Biochemist: The target is the fructose-1-phosphate phosphatase YqaB: MPESPVAVLDIDGTLIDSNYQHALAWYRALRSVDEIHPVWRLHRLIGMGGDQLVTEIGGADLERRAGDRARERQGEEVDALLAEMSPLPGARDLLTAVKKRGHRLVLASSAQQRHVDAFLDKLDARDLVDAWTSSADVENSKPAPDLLETALKKLGVPADTPSVVVGDSVWDIEAAKRAGMPAIAVRSGGFGDDELRHAGAIALYDTPGDLARSLDETPLA

The starting binder is a nanobody: QVQLVESGGGMVQPGGSLRLSCAASGFTFSYYGMSWVRRAPGKGPEWVSTILQGGFFKYYADSVKGRFTISRDNAKNTLYLQMNSLKPEDTALYYCARVRFFIKKEIEFDYWGQGTQVTVSS

Computed backbone of the complex, before any changes:
Amino acid sequence: MPESPVAVLDIDGTLIDSNYQHALAWYRALRSVDEIHPVWRLHRLIGMGGDQLVTEIGGADLERRAGDRARERQGEEVDALLAEMSPLPGARDLLTAVKKRGHRLVLASSAQQRHVDAFLDKLDARDLVDAWTSSADVENSKPAPDLLETALKKLGVPADTPSVVVGDSVWDIEAAKRAGMPAIAVRSGGFGDDELRHAGAIALYDTPGDLARSLDETPLA
Amino acid sequence: QVQLVESGGGMVQPGGSLRLSCAASGFTFSYYGMSWVRRAPGKGPEWVSTILQGGFFKYYADSVKGRFTISRDNAKNTLYLQMNSLKPEDTALYYCARVRFFIKKEIEFDYWGQGTQVTVSS
Repeated sequence: MPESPVAVLDIDGTLIDSNYQHALAWYRALRSVDEIHPVWRLHRLIGMGGDQLVTEIGGADLERRAGDRARERQGEEVDALLAEMSPLPGARDLLTAVKKRGHRLVLASSAQQRHVDAFLDKLDARDLVDAWTSSADVENSKPAPDLLETALKKLGVPADTPSVVVGDSVWDIEAAKRAGMPAIAVRSGGFGDDELRHAGAIALYDTPGDLARSLDETPLA
Repeated sequence: QVQLVESGGGMVQPGGSLRLSCAASGFTFSYYGMSWVRRAPGKGPEWVSTILQGGFFKYYADSVKGRFTISRDNAKNTLYLQMNSLKPEDTALYYCARVRFFIKKEIEFDYWGQGTQVTVSS
């Protein structure tokens, strides 16, 4: 039997209830540089790294004028919101269930390192996961496949190792598609059923706990 | 225009082998899971096998497990089904289908080929 596939899991919106706090943090950060963008539009972009989000919401001119300042301020706004960001229902159960089945487990995040560290603590995940990434590890965030390729590199496995992505956003699904990996979606990031399916998710579950209970129906069996 | 064109069917004796092909065009083949579905005379569709993106994850109906092998060549945009140890109950029209969604033993397909006939008889 071949080795079990690698499980590549996103953090924000997948394991941690944080997508709307991130959207609010971006709203405040952009407002501090005289940019007002509705929070619902910013939520649509959560899952991208800050390296792409500023250009996507405000174009190359905004990126040039204020991109670095906005990203720094957004990080500070997230610092103030961290305490309220809780694990999603069944998040740790999912990590445990994946490891019990013999999968190598990597968390592929484009969040800042200090925020990833906080999330690992909230999940009590350091002993369960085999590796993780942060924004410091990649040049191009989702939907580019770079983060997923870097995650495999951190595990020390070949780039063509059979892998399955679990994420909550169309950006996760698109990155997986470009990397040649099937992707399982969870609804907990606030993206709709139809858009997740259209982006190419092979399966959809309400929460990480629901997925944990159903793993044997997925490529993470 | 998405097109799926099956070939390789025919008549074979029990215990024989056939290899089915499905030529895909009109979409980025490597982005999608693919399946074989069959319809025996007088019966509804029966899922046979699925292969996911990248070609590493393969699934089979219990009735064909160990006898059939699904594969894909993403460079040639082609899906395959190697059928060995064929039985009369494998007689069916075999369809290539593009997977849209795959959850809890339910598979949705958004495009289908026209099918290729496999007949296993003495």

Where do they meet, numbering each chain sequentially rather than by an antibody scheme?

Structural biologist: The binder's CDR1 rests on target Lys177, in a helix. CDR2 covers a nonpolar target patch of Pro5, Pro162, Val164, Pro182 and Pro219, while CDR3 runs along target Ala201 to Ala203 and reaches Arg197 and Glu217. All the structures and binding effects we discuss are computed, not measured.

Biochemist: The starting design is our first reference. In its CDR3, Lys105 only grazes target Glu217. Do you think K105Q pushes affinity up or down?

Structural biologist: Neither, by the predictions. Glutamine grazes Glu217 too, so the charge seems to matter little in this setting. Lys105 stays.

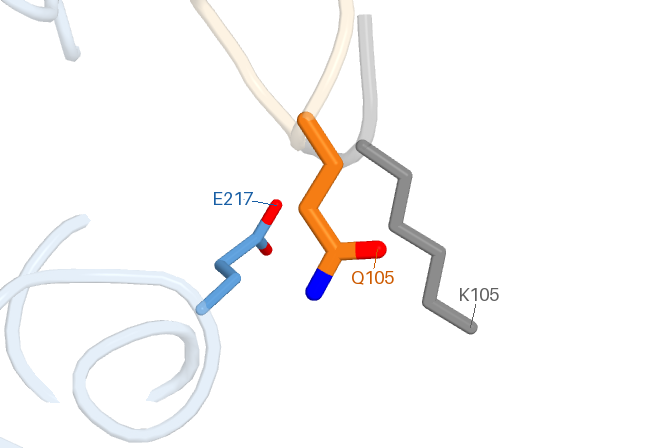
Binder swap K105Q beside target Glu217, with the old side chain gray, the new one orange and target residues blue. Each close-up shows one of several predicted models, with close polar atoms joined by dashes; some don't hold up in repeat predictions, and the text doesn't count them.

Biochemist: Phe101 in CDR3 lies against target Arg197, Ala201, Ile202 and Ala203. Is the F101V variant worse at binding than the reference?

Structural biologist: No, it's predicted to be better. Valine only brushes target Ile202, but binder Ile103 gains contact with target Glu217. Perhaps removing the bulky ring lets the loop settle more comfortably. This variant becomes the reference.

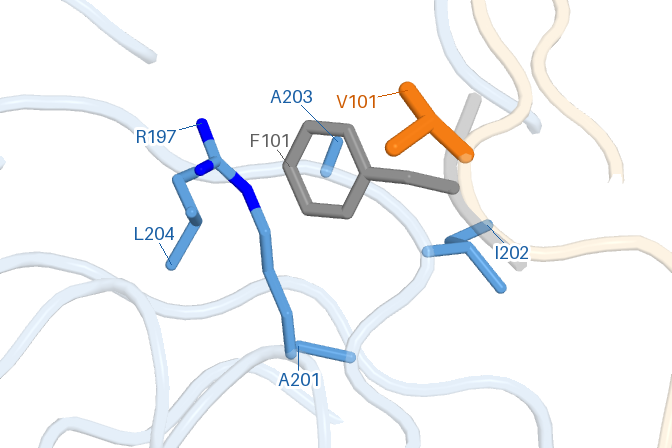
Binder swap F101V with target Arg197 and Ala201 through Leu204.

Biochemist: Binder Lys104 leans on target Glu217, and their backbones share a hydrogen bond. Does K104P enhance binding?

Structural biologist: No, it reduces predicted binding. Proline still touches Glu217, but the hydrogen bond is gone. Proline lacks an amide hydrogen and restricts the backbone, and either could spoil that pairing. We keep Lys104.

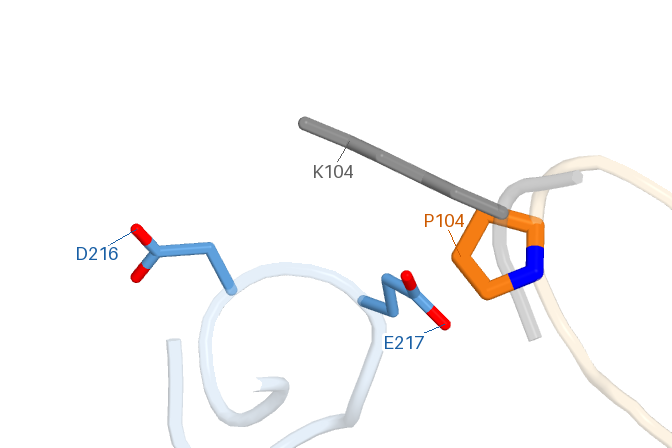
Binder swap K104P with target Asp216 and Glu217.

Biochemist: Arg100 in CDR3 sits near target Arg197, positive beside positive. Which way would you expect R100V to move affinity?

Structural biologist: Down, in the model. Valine removes the like charge but hardly reaches target Ala201 and Ile202. Arginine's length, or its influence on loop shape, may outweigh the repulsion, and it stays.

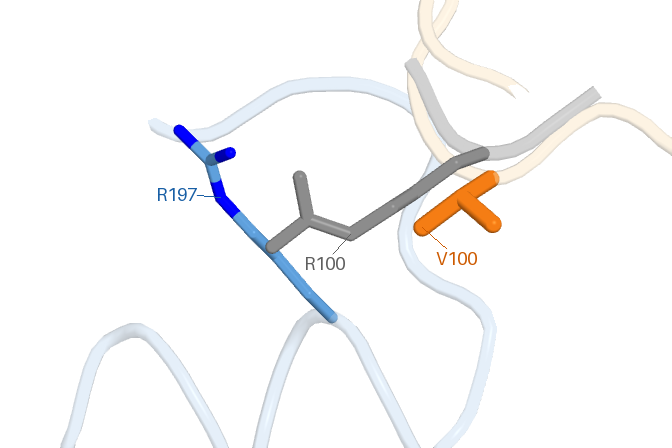
Binder swap R100V with target Arg197.

Biochemist: Binder Phe102 makes a backbone-to-backbone hydrogen bond with Ile202, in a target loop. Does the F102I variant bind less well than the reference?

Structural biologist: Yes, it's predicted to be far worse. The bond disappears, and isoleucine merely skims target Ile202 and Ala203. Binder Lys105 also replaces Ile103 against target Glu217. The phenyl ring may help hold the backbone in position, and the reference keeps it.

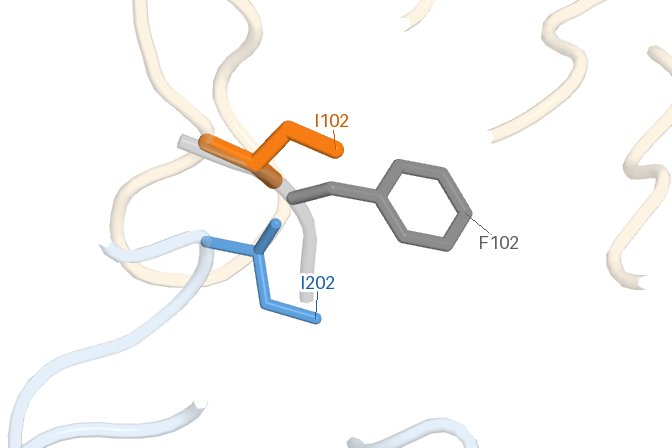
Binder swap F102I with target Ile202.

Biochemist: In CDR2, the backbone of Gly54 hydrogen-bonds to that of target Gly180. Does G54A strengthen binding?

Structural biologist: No, computed binding weakens. Alanine loses the bond and scarcely meets Gly180, although binder Gln53 now rests against that residue. This close approach probably needs glycine's small size or backbone freedom, so Gly54 remains.

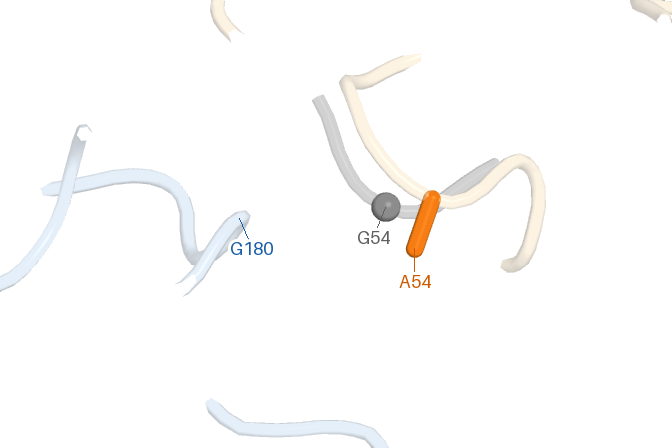
Binder swap G54A with target Gly180.

Biochemist: Tyr31 in CDR1 lies across target Lys177 and Arg178 in the reference. What's your view of Y31N: affinity up or down?

Structural biologist: Far down, the prediction says. No reliable bound arrangement emerges, so I can't describe new contacts. A broad ring suits the long hydrocarbon stems of lysine and arginine, and asparagine may be too short to cover them. Tyr31 stays.

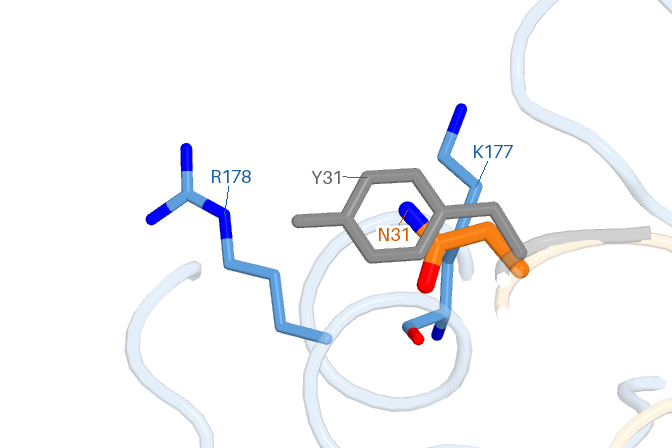
Binder swap Y31N with target Lys177 and Arg178.

Biochemist: Tyr59 in CDR2 makes only glancing contact with target Pro219. Is Y59V a poorer binder than the reference?

Structural biologist: Yes, poorer as modelled. Valine has no consistent target contact. Binder Phe57 loses target Pro5, Ser163 and Val164, while binder Phe56 picks up target Pro5 and Pro182. That suggests Tyr59 positions the neighboring rings, and we retain it.

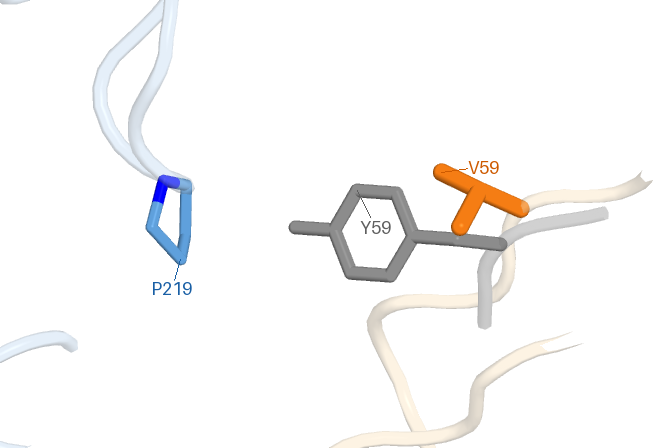
Binder swap Y59V with target Pro219.

Biochemist: Back to binder Tyr31, on target Lys177 and Arg178. Does Y31Q improve binding?

Structural biologist: No, it's expected to reduce it. Glutamine holds Lys177 but not Arg178, and binder Phe57 loses target Ser163. A slim chain apparently can't span both helix residues as the ring does. The reference is unchanged.

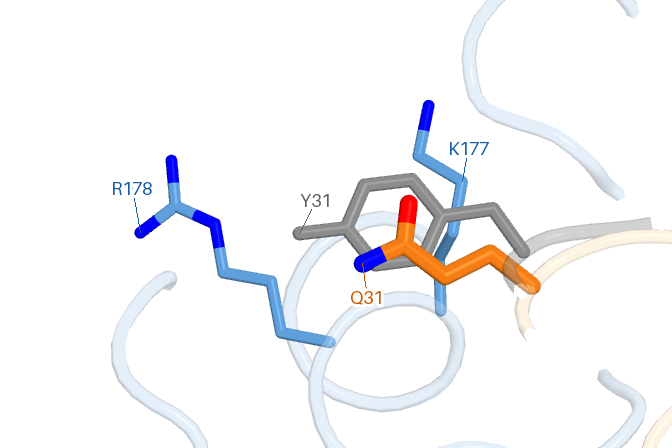
Binder swap Y31Q with target Lys177 and Arg178.

Biochemist: Gln53 in CDR2 rests on Pro182, in a target loop. Would you say Q53Y raises affinity or lowers it?

Structural biologist: It lowers predicted affinity sharply. The binder can't be placed with confidence, so contacts offer no explanation. My guess is that the rigid ring is too large for this spot. The swap is dropped.

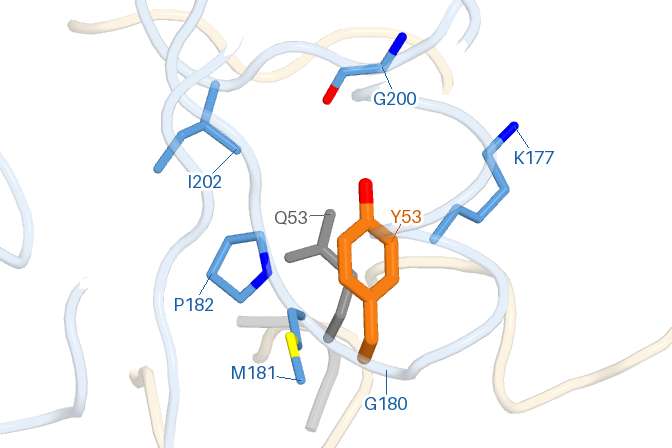
Binder swap Q53Y with target Lys177, Gly180, Met181, Pro182, Gly200 and Ile202.

Biochemist: Y31E puts a negative charge where binder Tyr31 meets target Lys177 and Arg178. Is that variant worse than the reference?

Structural biologist: Yes, its computed binding is worse. Glutamate touches Lys177 without a salt bridge and loses Arg178, while binder Gln53 gains target Gly180. Opposite charge seems a poor substitute for the ring's coverage, so tyrosine stays.

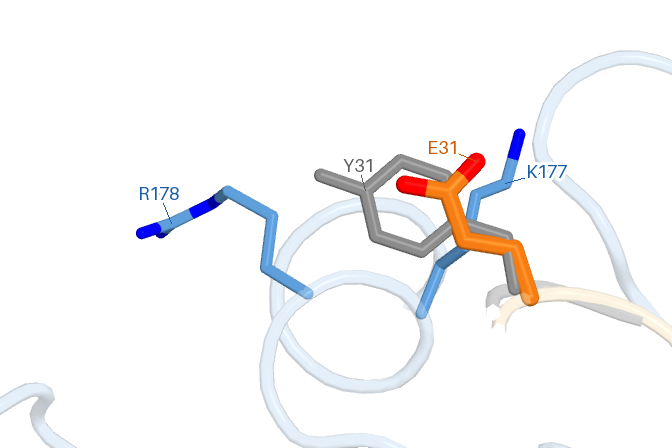
Binder swap Y31E with target Lys177 and Arg178.

Biochemist: Ile103 in CDR3 sits against Glu217, on a target helix. Does I103T enhance binding?

Structural biologist: Yes, it enhances predicted binding. Threonine keeps that contact, binder Lys105 joins it there, and binder Arg100 and Val101 settle against target Arg197. A smaller, polar side chain plausibly suits the charged surroundings and lets the loop sit closer. The reference now carries F101V and I103T.

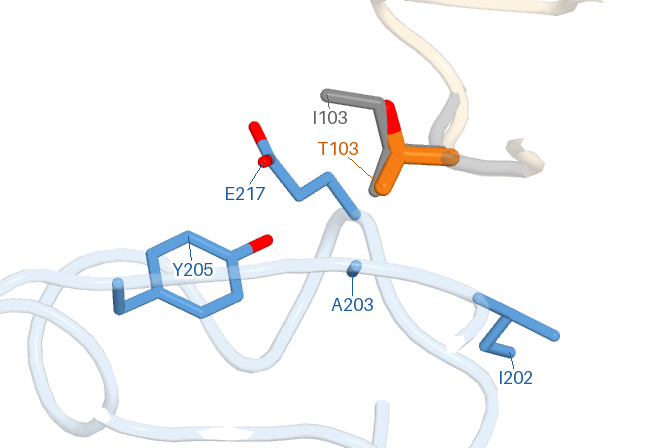
Binder swap I103T with target Ile202, Ala203, Tyr205 and Glu217.

Biochemist: Binder Phe102 still has its backbone hydrogen bond to target Ile202. In your opinion, does F102H send affinity up or down?

Structural biologist: A long way down, as modelled, even though histidine preserves the bond. Over in CDR2, Phe56 loses target Asp160, and Phe57 loses target Pro162 and Ser163. The local contacts don't explain the drop, but with isoleucine also faring badly, I suspect a nonpolar aromatic ring helps seat the whole binder. We keep Phe102.

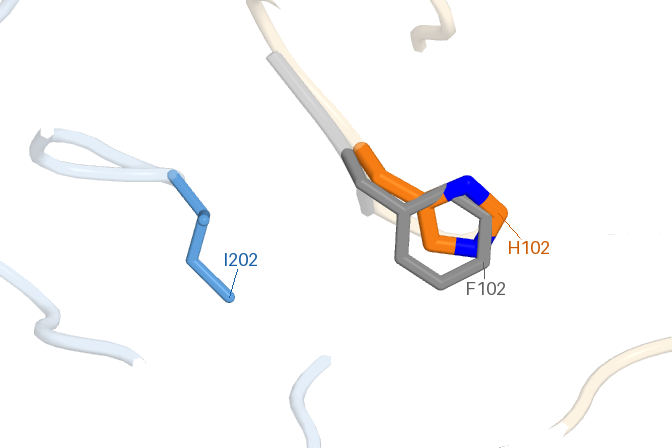
Binder swap F102H with target Ile202.

Biochemist: Binder Gln53 now touches both Gly180 and Pro182 of the target. Does Q53L bind worse than the reference?

Structural biologist: No, it's expected to bind better. Leucine keeps both contacts and adds target Lys177 and Met181. It probably fills this largely nonpolar spot without tyrosine's bulk or the cost of burying an amide. The swap is carried forward.

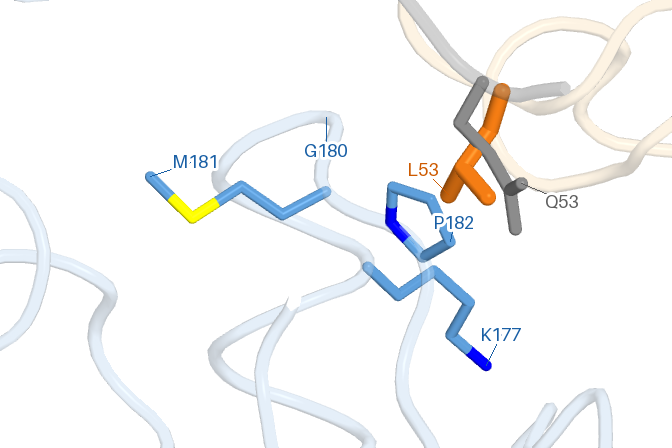
Binder swap Q53L with target Lys177, Gly180, Met181 and Pro182.

Biochemist: Which design comes out best overall?

Structural biologist: The one combining Q53L, F101V and I103T. It has a confidently modelled interface and is predicted to bind far better than the start: QVQLVESGGGMVQPGGSLRLSCAASGFTFSYYGMSWVRRAPGKGPEWVSTILLGGFFKYYADSVKGRFTISRDNAKNTLYLQMNSLKPEDTALYYCARVRVFTKKEIEFDYWGQGTQVTVSS

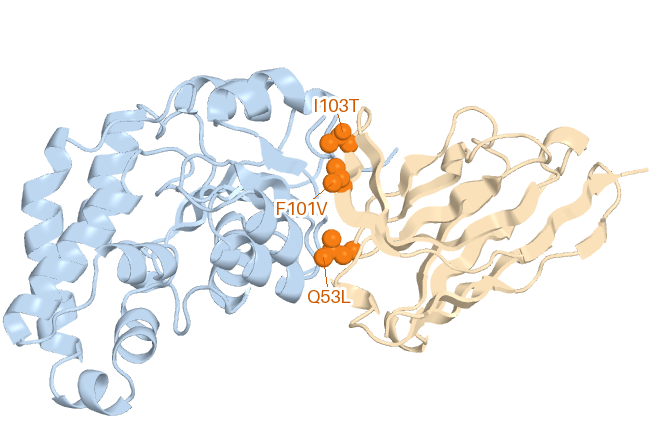
The final complex, with the target pale blue, the binder pale orange and the side chains from Q53L, F101V and I103T as orange spheres.

Biochemist: So what does this target want from a binder?

Structural biologist: The predictions favor broad side-chain coverage from CDR1 and CDR2. Binder Tyr31 spans target Lys177 and Arg178 with its ring. A medium-sized hydrophobic residue, leucine, at binder position 53 fits against target Lys177 and Gly180 through Pro182. Binder Leu52, Phe56 and Phe57 cover the proline-rich patch, apparently with support from Tyr59.

They also favor backbone hydrogen bonds from binder Gly54, Phe102 and Lys104 to target Gly180, Ile202 and Glu217, respectively. CDR3 does best with phenylalanine at 102, flanked by a compact valine and a polar threonine. Its long, basic side chains reach the target's helices: Arg100 lies against target Arg197 despite the like charge, and Lys104 also bonds to the backbone of target Asp216. Binder Lys105 forms a salt bridge with target Glu217 in the final design, though glutamine does about as well in the starting one.

On the binder, the predictions argue against asparagine, glutamine or glutamate at 31, a bulky ring at 53 or 101, alanine at 54, valine at 59 or 100, isoleucine or histidine at 102, and proline at 104. They favor side chains that seem to help a whole loop fit, even when those side chains touch little of the target themselves.